# Mutating a minibinder against a SpoIIAA-like protein

The target was a SpoIIAA-like protein from Pseudomonadota.

Target sequence: MLEILAAPDHVAAYRLSGTLTVDDYDSLIADIEARLARHEKIGILADLTGFHDITLRAGARDLRYGFSKMFELRRFPREALISDKGWIETLVAIANPIIPFVEIRCFKPIEYEAALIWVSEIEGGPEA

Starting sequence of the 64-residue minibinder: NREEMMRLFDEGLDVFLEALRRIEEEAEEEEEEEGDEERKERRTAKKIAAFVYYYIYFYIYFFN

In silico complex, binder last:
Amino acid sequence: MLEILAAPDHVAAYRLSGTLTVDDYDSLIADIEARLARHEKIGILADLTGFHDITLRAGARDLRYGFSKMFELRRFPREALISDKGWIETLVAIANPIIPFVEIRCFKPIEYEAALIWVSEIEGGPEA
Amino acid sequence: NREEMMRLFDEGLDVFLEALRRIEEEAEEEEEEEGDEERKERRTAKKIAAFVYYYIYFYIYFFN
Repeated sequence: MLEILAAPDHVAAYRLSGTLTVDDYDSLIADIEARLARHEKIGILADLTGFHDITLRAGARDLRYGFSKMFELRRFPREALISDKGWIETLVAIANPIIPFVEIRCFKPIEYEAALIWVSEIEGGPEA
Repeated sequence: NREEMMRLFDEGLDVFLEALRRIEEEAEEEEEEEGDEERKERRTAKKIAAFVYYYIYFYIYFFN
């Protein structure tokens, strides 16, 4: 299930819970693209606290979308993942050094407000 | 060109997804009763790790 969270317009914030489907991910992509149409750079926040699984089709859609943006990584300077799962933190630590221009951080659920502030602090966003 | 890169990515993705589907089918066949939360989480973690690995592999391939 996808829920769009309250955030500044240059921040795409989502709660992803249960088993993520293609429909969930297509809604997420549509929202990201709308914000990219309005802003040169956007921050991304994904609250994964309630996340349990993803369908193969949804995972494939995510991979294809991410790969299609490989020449536009500067548009995503900061990405926050909200989770208390150690394996998510580990995967972020492995991926982050390899992918340029994008800083990815894992935040604990209690750190939600700090994560939101952090992804909002990017060049070209509206002043708070 | 970008269209060619996406085509190669998609072709490999189809093979990759078929392999993952077979692995999931084998795991489900081993669980004839309700699986525990830790086993389900480990299975999800492995699936996500495989997706991350696939992305990183193609990123390195096209930028090297």

The target's site was largely hydrophobic. One helical stretch presented Leu56, Ala60, Leu63, Phe67 and Met70, and another presented Trp87, Leu91, Ala95 and Ile98. The target also offered polar groups at His52, Asp53, Arg64 and Lys85. The binder met this surface with two helices.

All structures and binding effects described here were computed, and confirming them would take experiments. Each variant carried mutations in the binder and was compared with the parent sequence, meaning the best design up to that point.

## Variant 1: Met6Phe + Ile48Val

Introducing Met6Phe + Ile48Val was predicted to raise binding to the target. On helix 1, Phe6 kept methionine's contacts with target Phe67 and Ser68, although neither it nor binder Asp10 packed against target Arg64 in this model. On helix 2, the smaller Val48 stayed against target Trp87 and exchanged target Leu91 for Phe51. Either mutation could have supplied the gain, and both were carried forward.

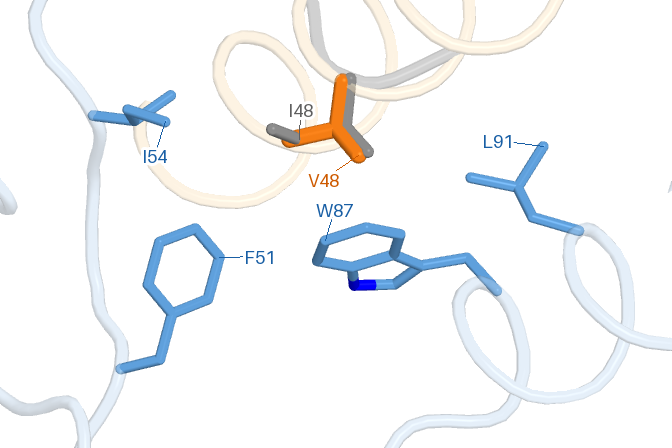
Binder Ile48Val beside target Phe51, Ile54, Trp87 and Leu91, with the old side chain gray, the new one orange and target residues blue. Only one of the repeated predictions is pictured each time, with dashes for its possible hydrogen bonds; the text counts only contacts that most of the models share.

## Variant 2: Ile56Leu + Phe58Ala

The Ile56Leu + Phe58Ala variant bound the target better in the model. On helix 2, Leu56 retained target Ala95 and Ile98 and also reached Ile99, perhaps because leucine branches farther from the backbone than isoleucine. Ala58 still touched target Phe67 despite losing the ring, while binder Tyr55 lost that contact. The pair entered the parent sequence with their separate contributions unknown.

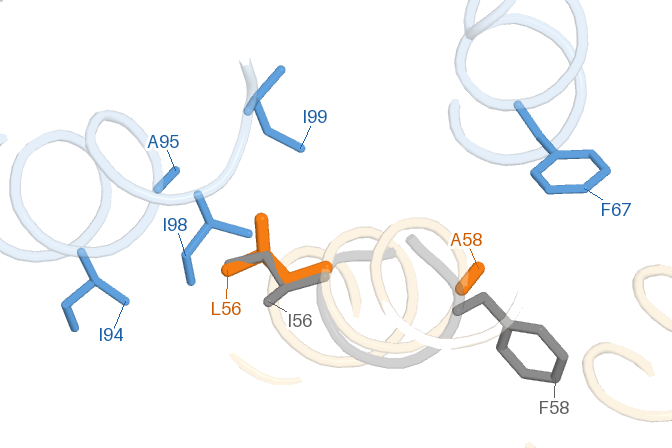
Binder Ile56Leu and Phe58Ala with target Phe67, Ile94, Ala95, Ile98 and Ile99.

## Variant 3: Asp10Tyr + Glu41Arg + Tyr54Phe

Built from the new parent sequence, Asp10Tyr + Glu41Arg + Tyr54Phe was predicted to be by far the weaker binder. It could not be placed reliably on the target and was discarded. In the parent, Asp10 formed a salt bridge with target Arg64, Glu41 paired with target Lys85 and hydrogen-bonded to Trp87, and Tyr54 lay against target Leu63. Removing acidic partners from basic residues, and setting arginine opposite lysine, plausibly caused the damage.

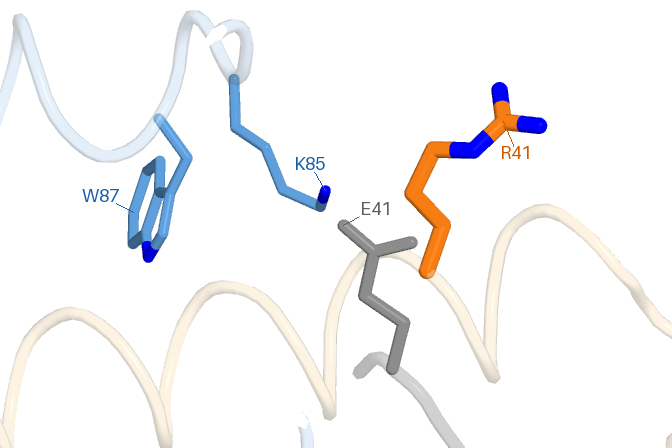
Binder Glu41Arg with target Lys85 and Trp87.

## Variant 4: Phe63Met

For predicted binding, Phe63Met was inconsequential. At the end of helix 2, methionine covered target Met70 and Phe71 as phenylalanine had, and binder Tyr55 regained target Phe67. A flexible hydrophobic chain apparently served as well as a ring here. The parent sequence kept Phe63.

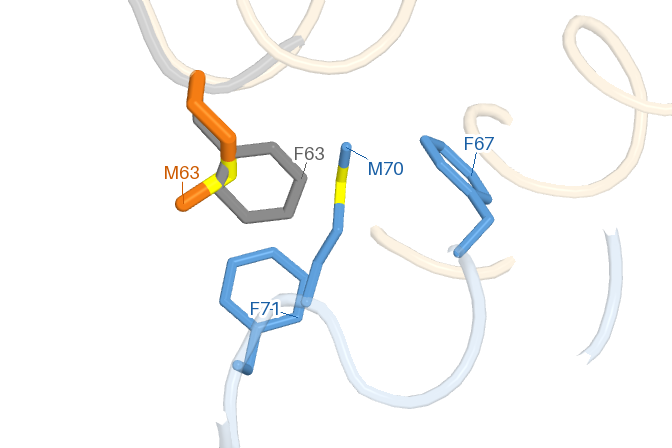
Binder Phe63Met with target Phe67, Met70 and Phe71.

## Variant 5: Asp10Gln

Asp10Gln amounted to a severe downgrade in computed binding. On helix 1, Asp10 had both rested against target Arg64 and paired with its charge. Glutamine can form hydrogen bonds but is neutral and longer, and with it no dependable complex emerged. This lone mutation showed how sensitive the position was, most likely because of the salt bridge. Asp10 was retained.

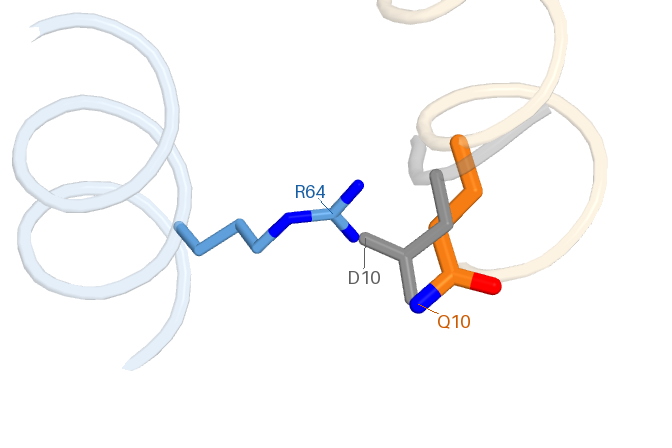
Binder Asp10Gln with target Arg64.

## Variant 6: Phe9Met

Introducing Phe9Met lowered predicted binding. The ring on helix 1 had spanned target Leu63, Arg64 and Phe67, whereas methionine reached only Phe67. Binder Tyr59 also lost target Ile99, and binder Phe62 lost target Phe67. Position 9 seemed to need the breadth of a phenyl ring as well as its hydrophobicity, and the mutation was dropped.

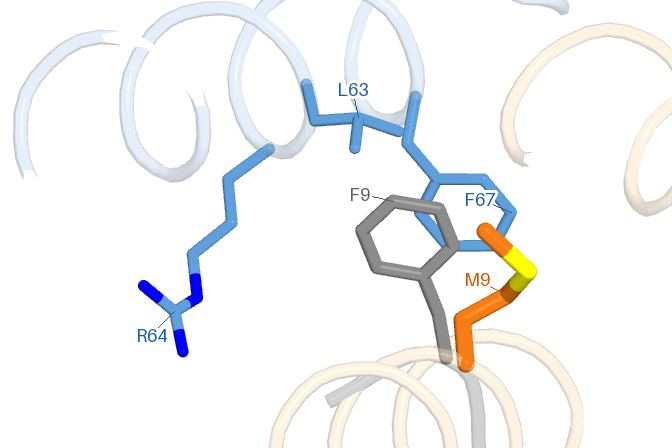
Binder Phe9Met with target Leu63, Arg64 and Phe67.

## Variant 7: Val48Ile + Leu56Ile

The Val48Ile + Leu56Ile variant, which restored two starting residues, bound worse in the model. Ile48 added target Leu91 to its partners, but Ile56 gave up target Ile99, and binder Ala58 parted from target Phe67. The result suggested that at least one of binder Val48 and Leu56 was useful, without showing which. Both stayed.

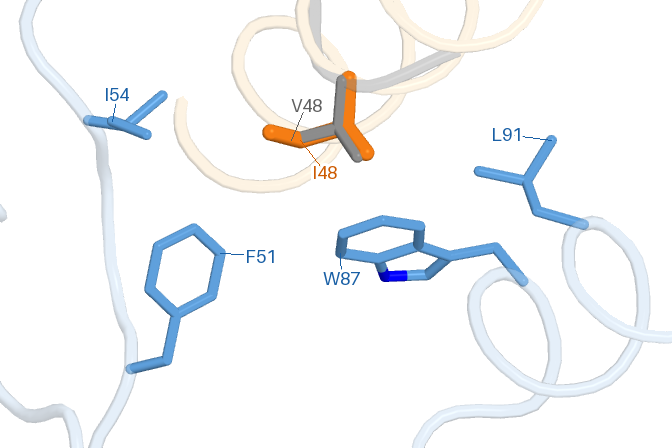
Binder Val48Ile with target Phe51, Ile54, Trp87 and Leu91.

## Variant 8: Leu20Met + Ala45Glu + Tyr53His

Compared with its parent, Leu20Met + Ala45Glu + Tyr53His was predicted to be a much weaker binder. Met20 still met target Leu56 and Glu45 still met target Trp87, while His53 lost tyrosine's glancing contact with target Ile94. Elsewhere, binder Thr44 lost its hydrogen bond to target Asp53 and binder Tyr55 left target Met70 and Ile99, although binder Tyr59 gained target Leu73. Pressing a carboxylate against tryptophan may have been costly, but that change was not tested alone. None of the three was kept.

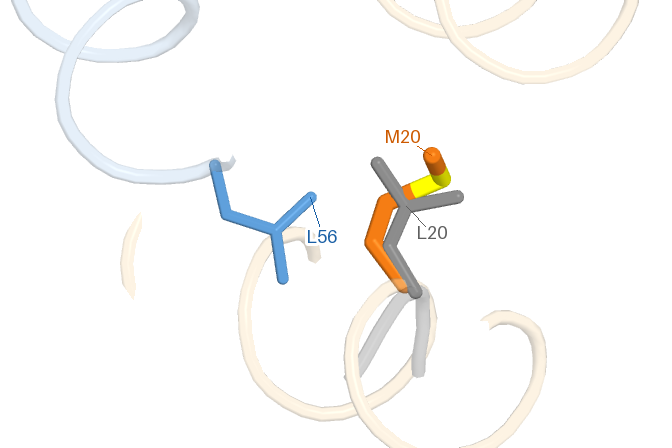
Binder Leu20Met with target Leu56.

## Variant 9: Asp10Tyr + Tyr54Val

For computed binding, Asp10Tyr + Tyr54Val was very harmful. No credible bound arrangement was found, and the parent sequence stood. Valine shortened a side chain that had reached target Leu63, but in light of Asp10Gln, losing the charge opposite target Arg64 could have been enough.

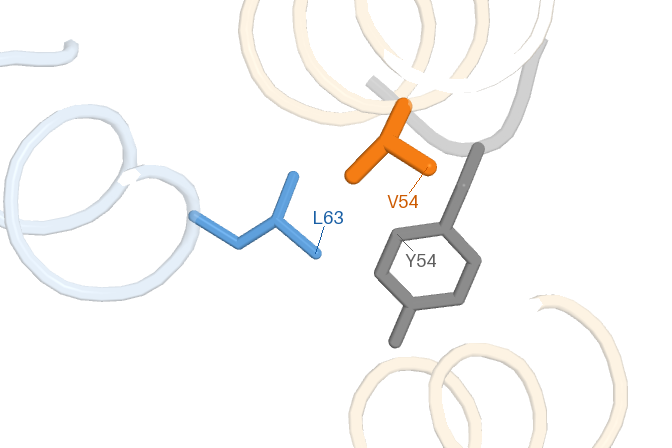
Binder Tyr54Val with target Leu63.

## Variant 10: Arg21Met + Tyr59Phe

Arg21Met + Tyr59Phe represented a downgrade in predicted binding. Met21 preserved contact with target Leu56, though binder Glu24 lost it. Lacking the hydroxyl, Phe59 kept target Met70 and Pro100 but traded Ile99 for Leu73. Binder Tyr55 shifted from target Met70 to Phe67, and binder Met5 picked up target Met70. This rearranged packing may have fitted less well, and neither mutation was adopted.

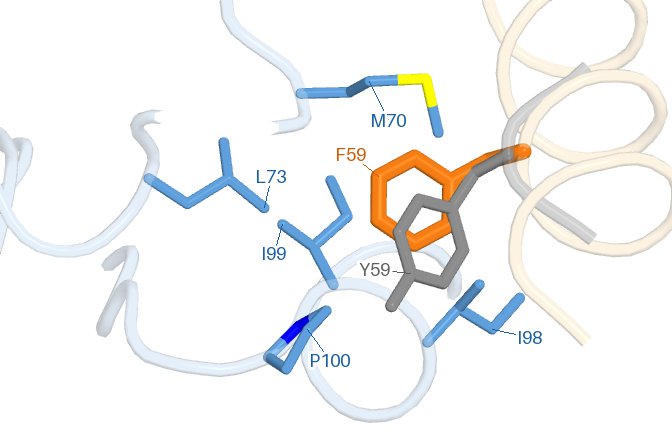
Binder Tyr59Phe with target Met70, Leu73, Ile98, Ile99 and Pro100.

## Variant 11: Tyr54Phe

Introducing Tyr54Phe was predicted to strengthen binding. The contacts did not explain why, since tyrosine had packed against target Leu63 and phenylalanine only grazed it. Shedding a hydroxyl in nonpolar surroundings was one possibility. Phe54 joined the parent sequence, and its benefit alone implied that the loss in variant 3 arose from the accompanying mutations.

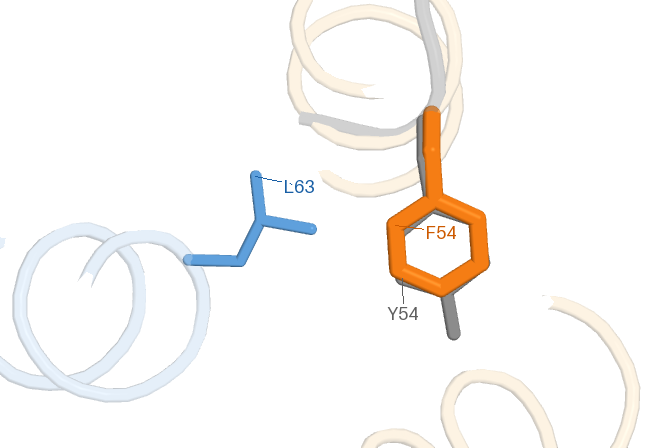
Binder Tyr54Phe with target Leu63.

## Variant 12: Phe63Met

In the Phe54 background, the Phe63Met variant bound about as well as its parent in the model. Methionine held target Met70 and Phe71 but lacked the ring's contact with target Phe67, which therefore appeared dispensable at this position. The parent sequence was unchanged.

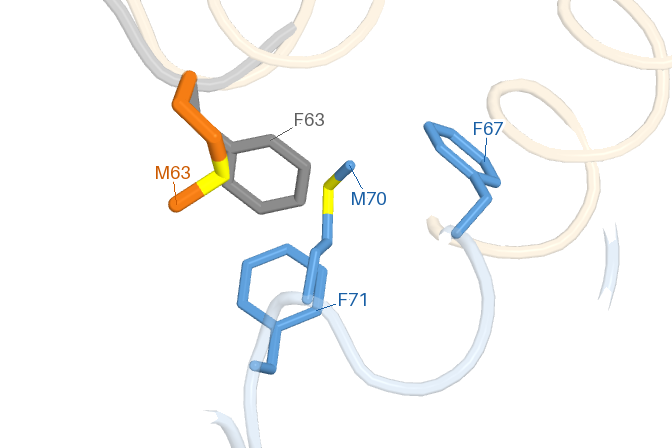
Binder Phe63Met beside target Phe67, Met70 and Phe71.

## Variant 13: Leu13Glu + Leu20Met

Made from the same parent, Leu13Glu + Leu20Met was computed to be a far weaker binder. Its position on the target was uncertain, and it was rejected. The helix 1 leucines had covered target Ala60 and Leu56, respectively. Glu13 was the likelier cause, because alanine offers nothing to compensate a buried charge, but Leu20Met, also present in variant 8, could not be cleared.

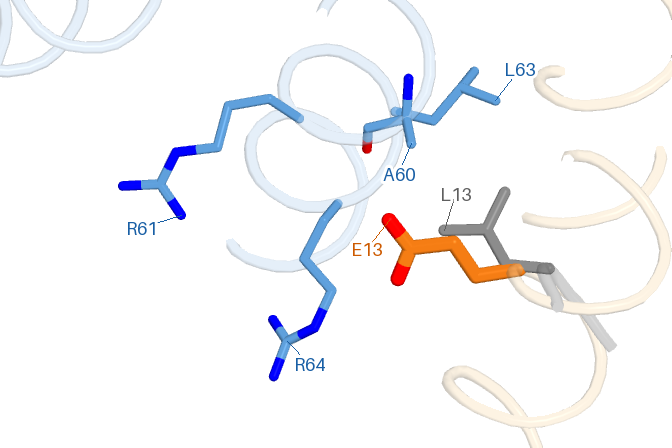
Binder Leu13Glu, laid onto the earlier design's pose, with target Ala60, Arg61, Leu63 and Arg64.

## Variant 14: Arg2Phe + Phe9Tyr + Glu24Ser

For predicted binding, Arg2Phe + Phe9Tyr + Glu24Ser was highly damaging. With no trustworthy complex, only the old contacts offered clues: Arg2 had lain against target Phe71, Glu24 against target Leu56, and Phe9 among target Leu63, Arg64 and Phe67. An added hydroxyl at position 9 might have been hard to accommodate, although any of the three could have contributed. All were discarded.

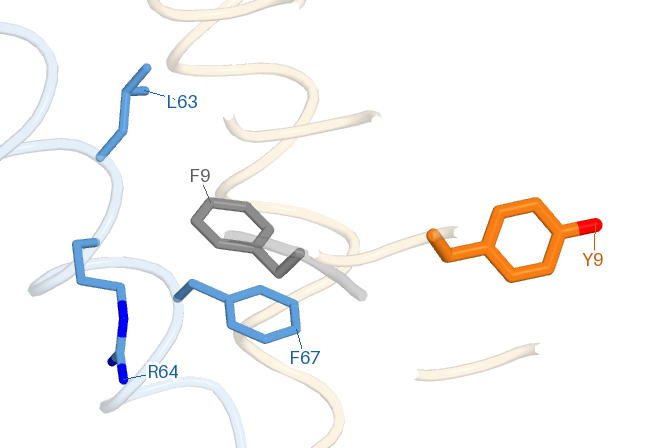
Binder Phe9Tyr, superimposed on the earlier design's pose, with target Leu63, Arg64 and Phe67.

## Variant 15: Glu24Trp + Tyr59Leu

Glu24Trp + Tyr59Leu was a steep downgrade in modelled binding. The variant could not be positioned with confidence and was set aside. Leucine removed the ring that had bridged target Met70, Ile99 and Pro100, while tryptophan added bulk where Glu24 had touched target Leu56. Either a gap or crowding could have been responsible.

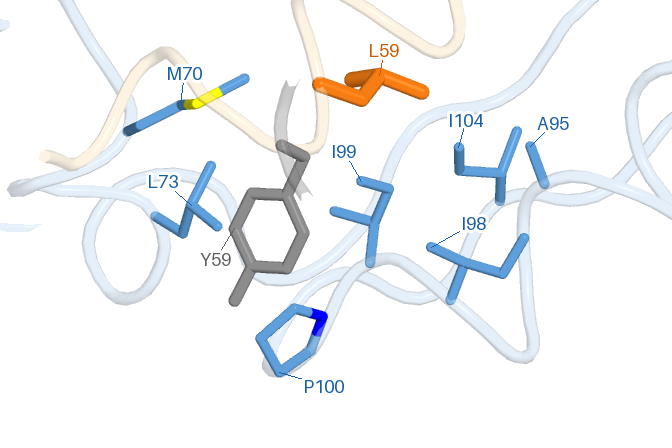
Binder Tyr59Leu, overlaid on the earlier design's pose, with target residues including Met70, Leu73, Ile99 and Pro100.

## Variant 16: Arg39Ala + Lys40Arg + Thr44Val

Introducing Arg39Ala + Lys40Arg + Thr44Val raised predicted binding. Early in helix 2, Lys40 had made no lasting contact, whereas Arg40 lay against target His52 and hydrogen-bonded to its side chain and backbone, as suits a guanidinium group with several donors. Val44 surrendered threonine's bond to that backbone but packed against target Phe51 and Asp53. Position 39 had no steady partner before or after. Binder Met5 and Glu41 gained packing with target Phe67 and Lys85, respectively, while binder Glu24 came near the like charge of target Asp53. Arginine may have taken over threonine's polar role, though no mutation was isolated. All three were carried forward.

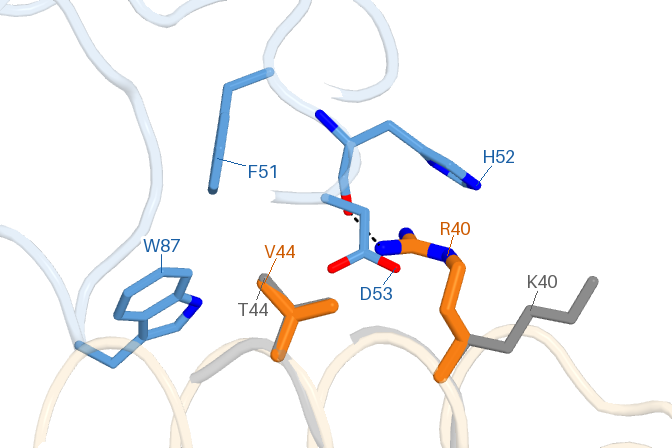
Binder Thr44Val and Lys40Arg with target Phe51, His52, Asp53 and Trp87.

## Variant 17: Met5Val + Tyr59Trp

The Met5Val + Tyr59Trp variant bound far worse in the model. The shorter Val5 kept target Phe67 but lost Phe71. As in variant 10, residue 59 traded target Ile99 for Leu73, and binder Tyr55 moved from target Met70 to Phe67, hinting that this arrangement was unfavorable. Binder Phe6 and Ala58 also lost target Arg64 and Phe67, respectively. A new salt bridge from binder Asp14 to target Arg64 did not compensate, and the variant was dropped.

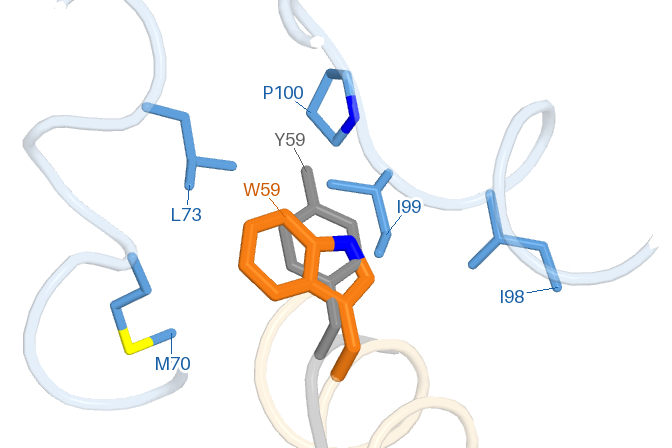
Binder Tyr59Trp with target Met70, Leu73, Ile98, Ile99 and Pro100.

## The final design

Variant 16 was the best design, carrying Met6Phe + Arg39Ala + Lys40Arg + Thr44Val + Ile48Val + Tyr54Phe + Ile56Leu + Phe58Ala. It was predicted to bind far better than the starting design, with a confidently modelled interface.

Final sequence: NREEMFRLFDEGLDVFLEALRRIEEEAEEEEEEEGDEEARERRVAKKVAAFVYFYLYAYIYFFN

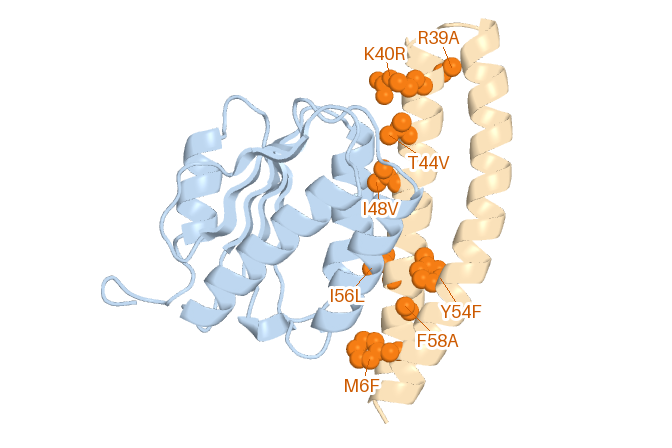
The final complex, with the target pale blue, the binder pale orange and side chains that differ from the start as orange spheres.

## What this target wants from a binder

The predictions favored a broad hydrophobic face supported by matched charges. On binder helix 1, the clearest preferences were an acidic Asp10 opposite target Arg64 and a phenyl ring at position 9 against target Leu63, Arg64 and Phe67. Binder leucines 13, 17 and 20 covered target Ala60 and Leu56.

On helix 2, the favored design paired Arg40 with target His52, Glu41 with target Lys85 and Trp87, and Arg43 and Lys47 with target Asp53. Compact valines at 44 and 48 fitted against target Phe51, while binder Tyr55, Leu56 and Tyr59 gathered around target Ile99. These assignments rested on contacts or combined mutations. Single mutations showed that phenylalanine was preferred to tyrosine at binder position 54 and that position 63 accepted phenylalanine or methionine.

The predictions argued most directly against neutralizing binder Asp10 or replacing Phe9. With less certainty, because other mutations came along, they also disfavored replacing binder Tyr59 and placing carboxylates against nonpolar target surface at binder positions 13 and 45.